User: What is the target?

Advisor: It is the export-related chaperone CsaA, or possibly one domain of it.

User: The binder is a 90-residue minibinder. Where does it sit?

Target sequence: MATIDDFKKLDIRVGKIIVVEDFPEARKPAFKITIDFGEEIGLKKSSAQVIKYYKKGDLMGRLVLGVVNFPPRQIGPFISETLTLGVPDLEGDCILIKPDGENAVIGGKLF

Starting binder: GGSSPASLLSKKSKEYAIRLLEAMAKNENASEELKKYYIEAVISAGLKVAEENPREGLELLEELMAKLPKDSPAYKLIKEAYEEAKRRIQ

The predicted pose of the binder on its target:
Amino acid sequence: MATIDDFKKLDIRVGKIIVVEDFPEARKPAFKITIDFGEEIGLKKSSAQVIKYYKKGDLMGRLVLGVVNFPPRQIGPFISETLTLGVPDLEGDCILIKPDGENAVIGGKLF
Amino acid sequence: GGSSPASLLSKKSKEYAIRLLEAMAKNENASEELKKYYIEAVISAGLKVAEENPREGLELLEELMAKLPKDSPAYKLIKEAYEEAKRRIQ
Repeated sequence: MATIDDFKKLDIRVGKIIVVEDFPEARKPAFKITIDFGEEIGLKKSSAQVIKYYKKGDLMGRLVLGVVNFPPRQIGPFISETLTLGVPDLEGDCILIKPDGENAVIGGKLF
Repeated sequence: GGSSPASLLSKKSKEYAIRLLEAMAKNENASEELKKYYIEAVISAGLKVAEENPREGLELLEELMAKLPKDSPAYKLIKEAYEEAKRRIQ
């Protein structure tokens, strides 16, 4: 059974997508994204398999949630530095998670 | 060695500002809203450096301006922040 202490081990932050690039080397259709988590955390890169619902323009400037305290992961030539959070649709494809409110703070910690 | 906590924050703010400007350069097709976000974040970081270390903050703002076309809106905004920071030192 998980506890609040288990939850606190994850450092999940609000970030803003500021760069979106094609990722043709990906095994599944994906974008490379750069996320600004604010001055303390900085910029982090992720891959995102979100092509079903999101064009590049839908992603640019979008708020997301990301885990920022995992070790980096090598994905071919790409190094992933954060896990961008999503939930599945009926077919298992990613729907991104964002703050509900307009006043969310970039770098704000999920609690 | 031991850097002070203020010195570590200043180095972090400098790195953040430089990386933001580099991201802006990669994204020439960004919306005007996103471009404004980049510049405001860069200025905020530069001013934080200047608050703790005025000479270093001015040098950072000069370095950031040097990466931009002089006729660009971004250059003009950073120059205004530079002049404001310079007045605070005097």

Advisor: Its first two helices face a site that includes the target's strand residues Lys16, Ile18, Val19, Glu21, Asp36, Gly38, Leu43 and Lys45, and loop residues Glu39, Glu40, Gly42, Met60 and Ile106. All structures and binding outcomes here are computed, not measured.

User: Binder Lys48, in helix 2, forms a salt bridge with target Glu39. Does K48Y cost us any binding?

Advisor: Yes, predicted binding falls sharply, and no reliable pose emerges. Tyrosine has no positive charge to offer Glu39, which probably contributes.

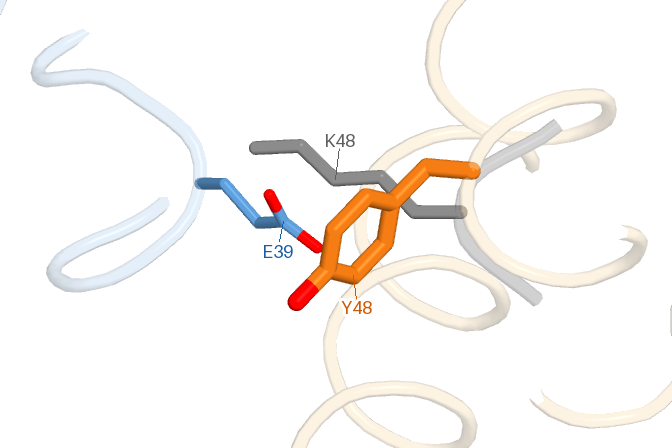
K48Y beside target Glu39, with the old side chain gray, the new one orange and target residues blue. Only one of the repeated predictions is pictured each time, with dashes for its possible hydrogen bonds; the text goes by what most predictions agree on, which may be fewer bonds.

User: Binder Arg19, in helix 1, lies against target Leu43 and hydrogen-bonds to its backbone. Is R19Y a downgrade?

Advisor: Yes, a large predicted downgrade. Tyrosine still rests on Leu43 but loses the hydrogen bond; a stiff ring may fit less well than arginine's flexible chain.

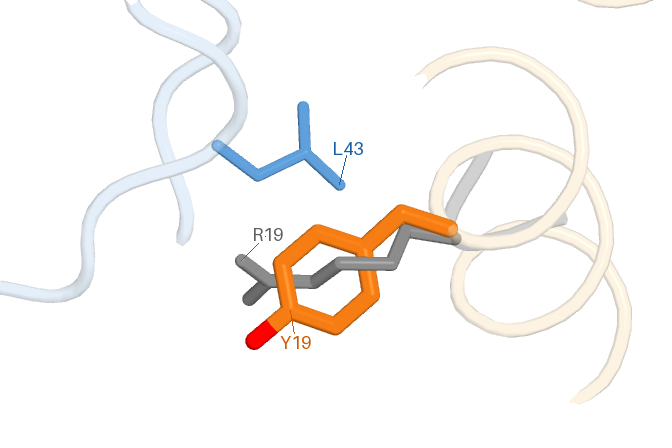
R19Y with target Leu43.

User: Is binding impaired by K48E, at the lysine paired with target Glu39?

Advisor: Yes, it is predicted to be impaired. Two negative charges now sit close together, likely turning attraction into repulsion. Both replacements suggest that a positive charge belongs here.

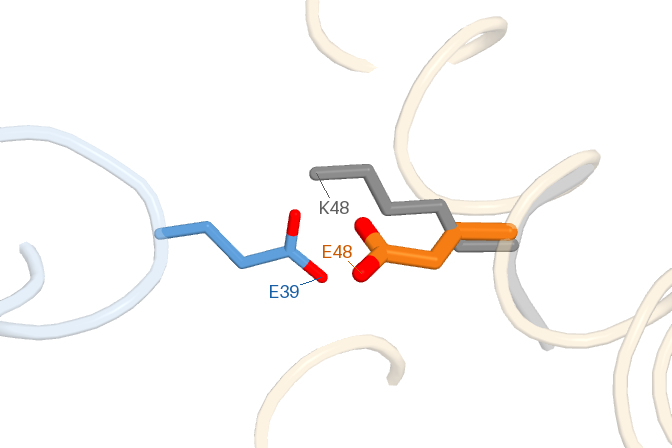
K48E near target Glu39.

User: Does R19V, shortening the side chain that meets target Leu43, cost anything?

Advisor: Yes, modelled binding drops, though less than with tyrosine. Valine touches Leu43 but cannot hydrogen-bond through its side chain, so nonpolar contact alone seems insufficient.

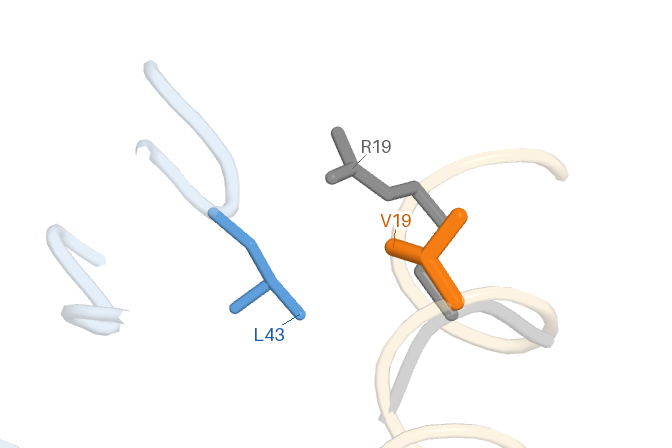
R19V against target Leu43.

User: In helix 1, Lys12 grazes target Glu40, while Tyr16 hydrogen-bonds to target Asp36 and lies over Asp36, Gly38, Glu39 and Gly42. Is K12R with Y16F a downgrade?

Advisor: Yes, a severe one in the prediction, leaving no dependable pose. Phenylalanine lacks the hydroxyl that can bond to Asp36, a plausible cause, but the two substitutions are not separated.

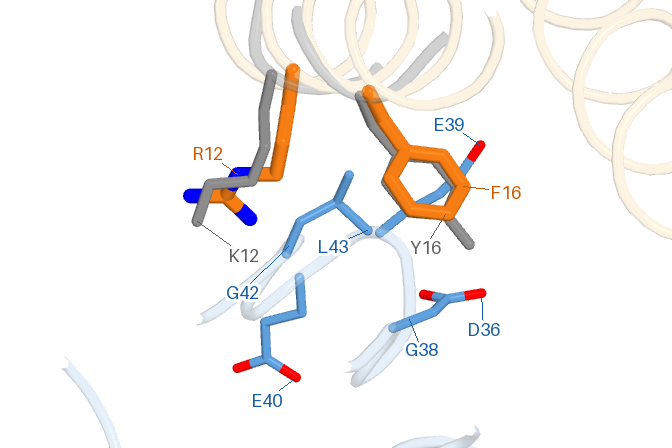
Y16F and K12R with target Asp36, Gly38, Glu39, Glu40, Gly42 and Leu43.

User: Binder Tyr37, in helix 2, contacts target Lys16, Ile18 and Asp36, with a hydrogen bond to Asp36. Is binding impaired by Y37M?

Advisor: Yes, heavily, as modelled. Methionine only brushes Lys16. Losing both the broad ring and its hydroxyl probably explains the drop.

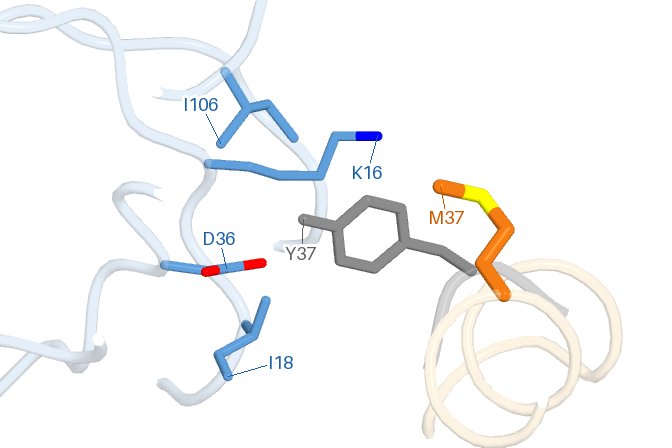
Y37M among target Lys16, Ile18, Asp36 and Ile106.

User: Does K12L with Y37H cost us binding, given the light touch on target Glu40 and the tyrosine's bond to Asp36?

Advisor: Yes, the predicted loss is large, and the binder's placement becomes uncertain. Histidine may be too short to reach Asp36, though leucine also removes a positive charge near Glu40.

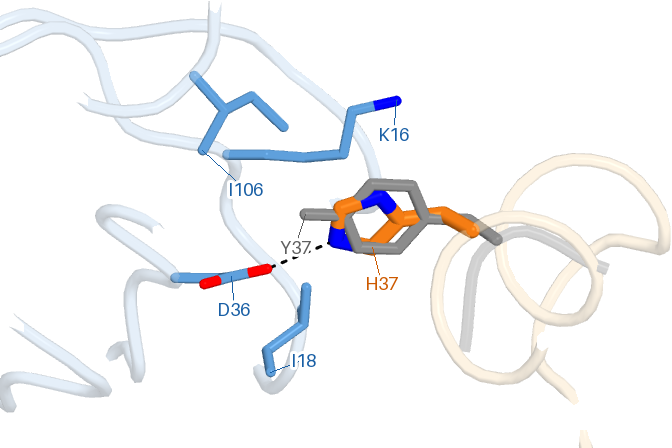
Y37H with target Lys16, Ile18, Asp36 and Ile106.

User: Binder Leu20 lightly touches target Ile18, Asp36 and Leu43, and binder Ala45 just reaches Glu39. Should L20F with A45R count as a downgrade?

Advisor: Yes, a steep computed downgrade, without a trustworthy pose. Both add bulk and could crowd the interface, but neither can be singled out.

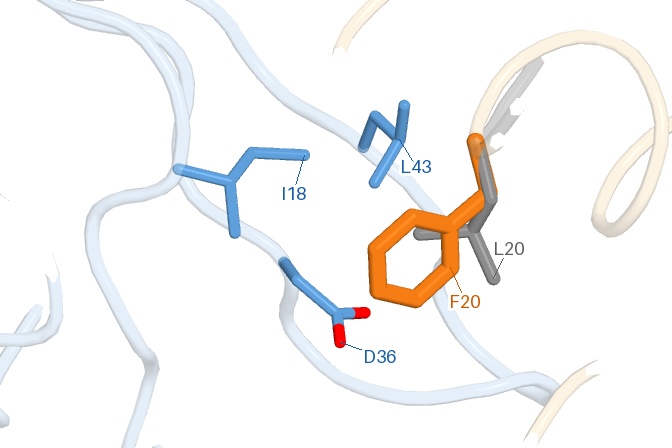
L20F near target Ile18, Asp36 and Leu43.

User: Binder Arg19 holds target Leu43, and Leu34, in helix 2, rests on target Met60. Do R19M and L34K together impair binding?

Advisor: Yes, greatly, by the prediction, which settles on no convincing pose. Methionine gives up arginine's hydrogen bonding, and lysine brings charge to a nonpolar contact. Either could be responsible.

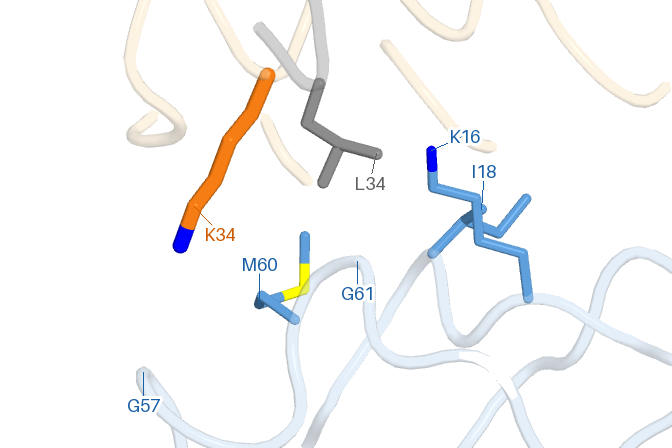
L34K with target Lys16, Ile18, Gly57, Met60 and Gly61.

User: Does Y37L, replacing the ring over target Lys16, Ile18 and Asp36, carry a cost?

Advisor: Yes, expected binding declines, though less than with methionine. Leucine also only skims Lys16, suggesting that hydrophobicity cannot replace tyrosine's shape and hydrogen bond.

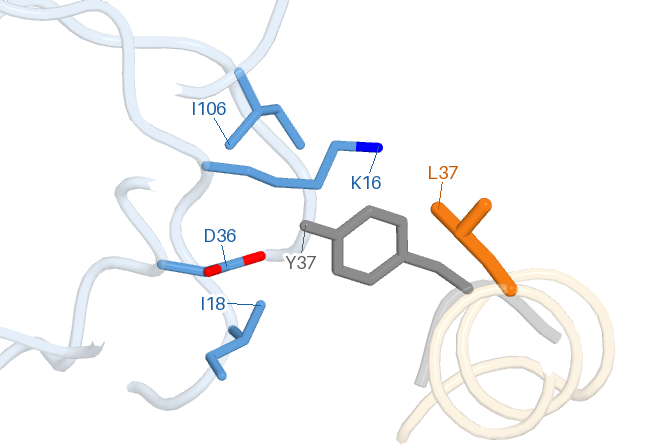
Y37L beside target Lys16, Ile18, Asp36 and Ile106.

User: Binder Ile78, in helix 4, makes no lasting contact with the target. Is I78V a downgrade?

Advisor: No, a predicted upgrade, and it becomes the working design. Valine makes no steady contact either, but binder Tyr16 and Leu20 now press against target Leu43. Trimming a methyl group may adjust how the helices sit, an indirect and uncertain explanation.

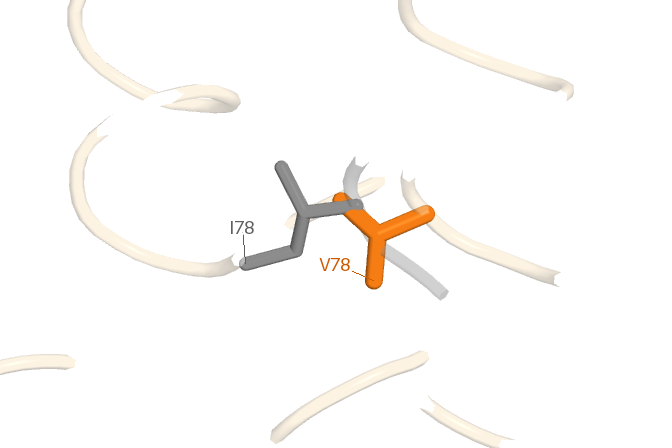
I78V, with no target residue close enough to draw.

User: Binder Leu60, in helix 3, also has no steady target contact. Is binding impaired by L60A?

Advisor: Yes, modelled binding weakens, so Leu60 stays. The pose shifts: binder Tyr37 leaves target Lys16 and Ile18, and binder Lys26 moves away from the like-charged target Lys45. Binder Leu20 and Tyr38 gain contacts with Asp36, and Met24 with Ile18. Leucine may support the fold that positions the binding helices.

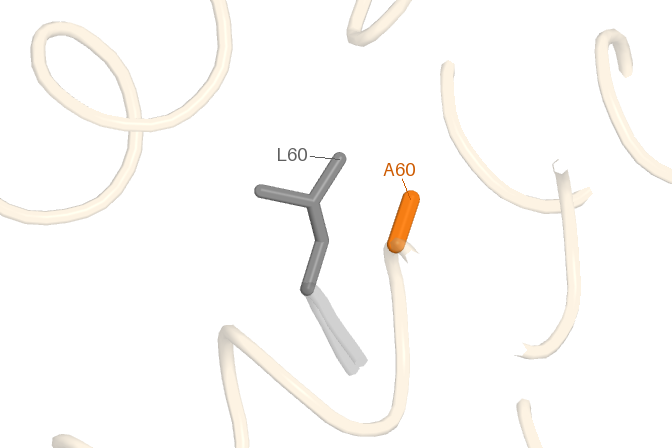
L60A, with the old binder laid onto the new pose and no target residue near enough to draw.

User: In the working design, Lys12 hydrogen-bonds to the backbone of target Glu40, and loop residue Asn27 to that of Ile18. Does K12R with N27T cost anything?

Advisor: No, it gains predicted binding, and both substitutions are kept. Those hydrogen bonds give way to packing: Arg12 against Glu40, and Thr27 against target Val19 and Met60. Threonine's methyl group plausibly suits these nonpolar neighbours, but the credit cannot be divided. The result does make Y16F the likelier culprit in the earlier K12R pair.

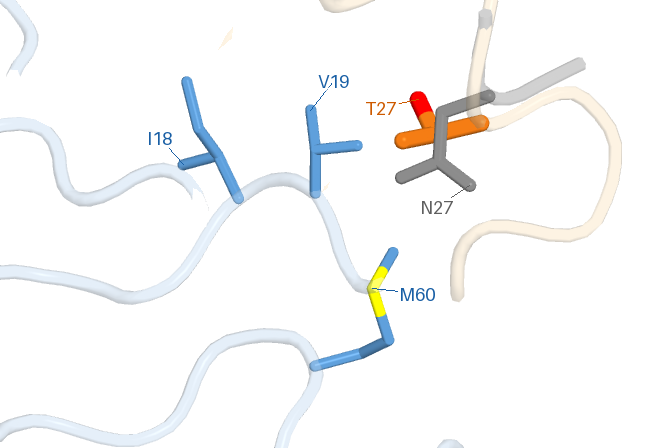
N27T with target Ile18, Val19 and Met60.

User: Binder Arg12 now leans on target Glu40, while Tyr37 contacts Lys16, Asp36 and Ile106 and still bonds to Asp36. Is R12H with Y37F a downgrade?

Advisor: Yes, a major one in the prediction. His12 contacts Glu39 and Glu40 and bonds to their backbones, and binder Lys48 gains packing on Glu39. Phe37 lies on Lys16, Ile18 and Asp36, but the hydrogen bond is gone. That loss fits the other Tyr37 variants, although removing arginine's charge may also matter.

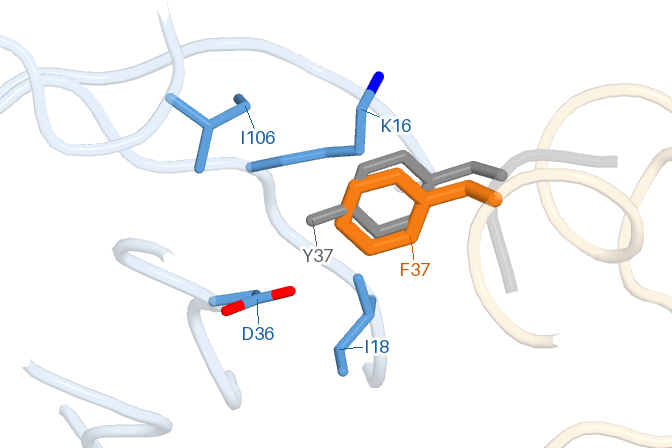
Y37F among target Lys16, Ile18, Asp36 and Ile106.

User: Binder Tyr16 bonds to target Asp36 and also covers Gly38, Glu39 and Leu43. Does Y16V impair binding?

Advisor: Yes, the computed loss is large, with no credible pose. Valine probably can neither span this surface nor replace the bond to Asp36.

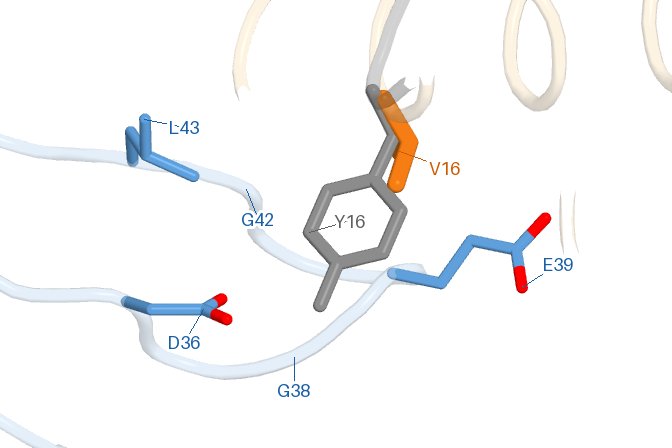
Y16V laid onto the earlier design's pose, with target Asp36, Gly38, Glu39, Gly42 and Leu43.

User: Binder Tyr38, in helix 2, sits on target Ile18 and hydrogen-bonds to its backbone. Does Y38M cost us binding?

Advisor: No, predicted binding improves, and Met38 joins the working design. It keeps the Ile18 contact without the hydrogen bond, while binder Leu34 gains contact with target Gly61, and Lys48 with Glu39. A flexible nonpolar chain may let helix 2 settle more closely.

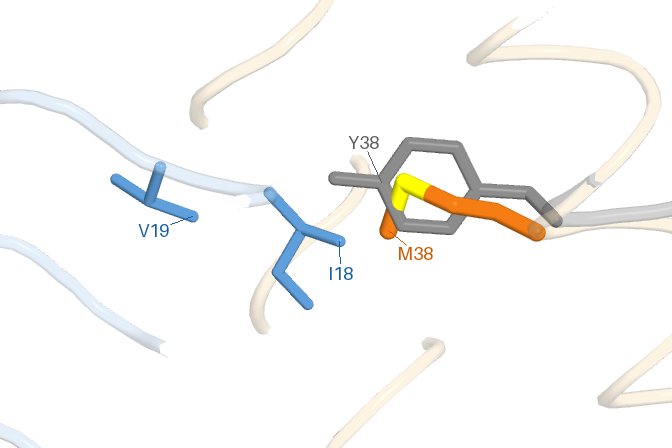
Y38M beside target Ile18 and Val19.

User: Binder Leu60 still lacks a steady target contact. Is L60A a downgrade from this working design?

Advisor: Yes, and this time a large predicted one. Alanine makes no steady contact either. Binder Ala23 gains packing on target Ile18, but binder Lys26 loses a salt bridge with target Glu21. Again, weakened internal support is a possible cause.

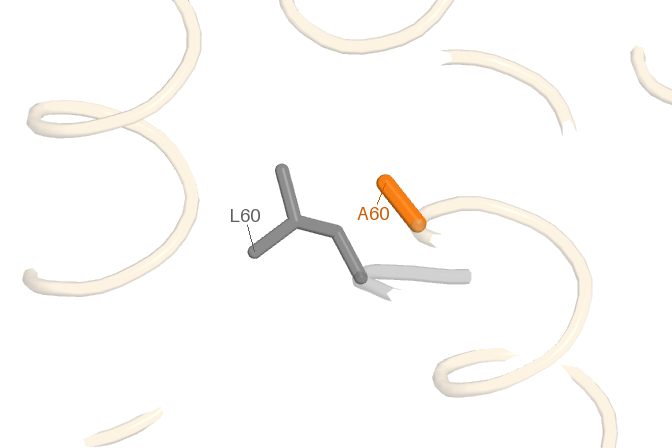
L60A, with no target residue within drawing range.

User: Which design comes out best overall?

Advisor: The one carrying K12R, N27T, Y38M and I78V. It is predicted to bind far better than the start, with a confidently modelled interface.

Final binder: GGSSPASLLSKRSKEYAIRLLEAMAKTENASEELKKYMIEAVISAGLKVAEENPREGLELLEELMAKLPKDSPAYKLVKEAYEEAKRRIQ

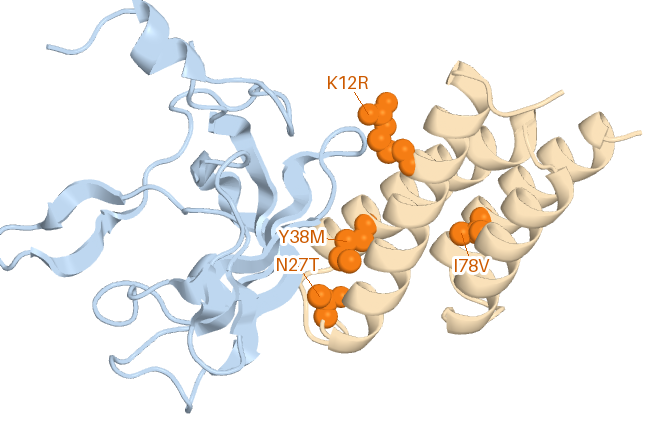
The final complex, with the target pale blue, the binder pale orange and side chains that differ from the start as orange spheres.

User: What does this target want from a binder?

Advisor: The predictions favor tyrosines at binder positions 16 and 37, each spreading its ring over the target and hydrogen-bonding to Asp36. They favor a positive charge at 48 for target Glu39, and arginine at 19 against Leu43, although its backbone hydrogen bond is absent from the final model. Binder Ser13 bonding to Glu39 and Lys26 pairing with Glu21 also feature, but neither is varied here.

Around target Ile18 and Met60, nonpolar packing looks preferable, supplied by binder Leu34, Met38 and Thr27; the evidence for Thr27 is shared with Arg12, beside target Glu40. Away from the interface, valine is favored at binder position 78 and leucine at 60.

The predictions argue against replacing Tyr16 or Tyr37, removing or reversing the charge at 48, putting tyrosine or valine at 19, and cutting Leu60 down to alanine. Extra bulk at 20 and 45 and a charge at 34 also look unfavorable, though these appear only in paired substitutions.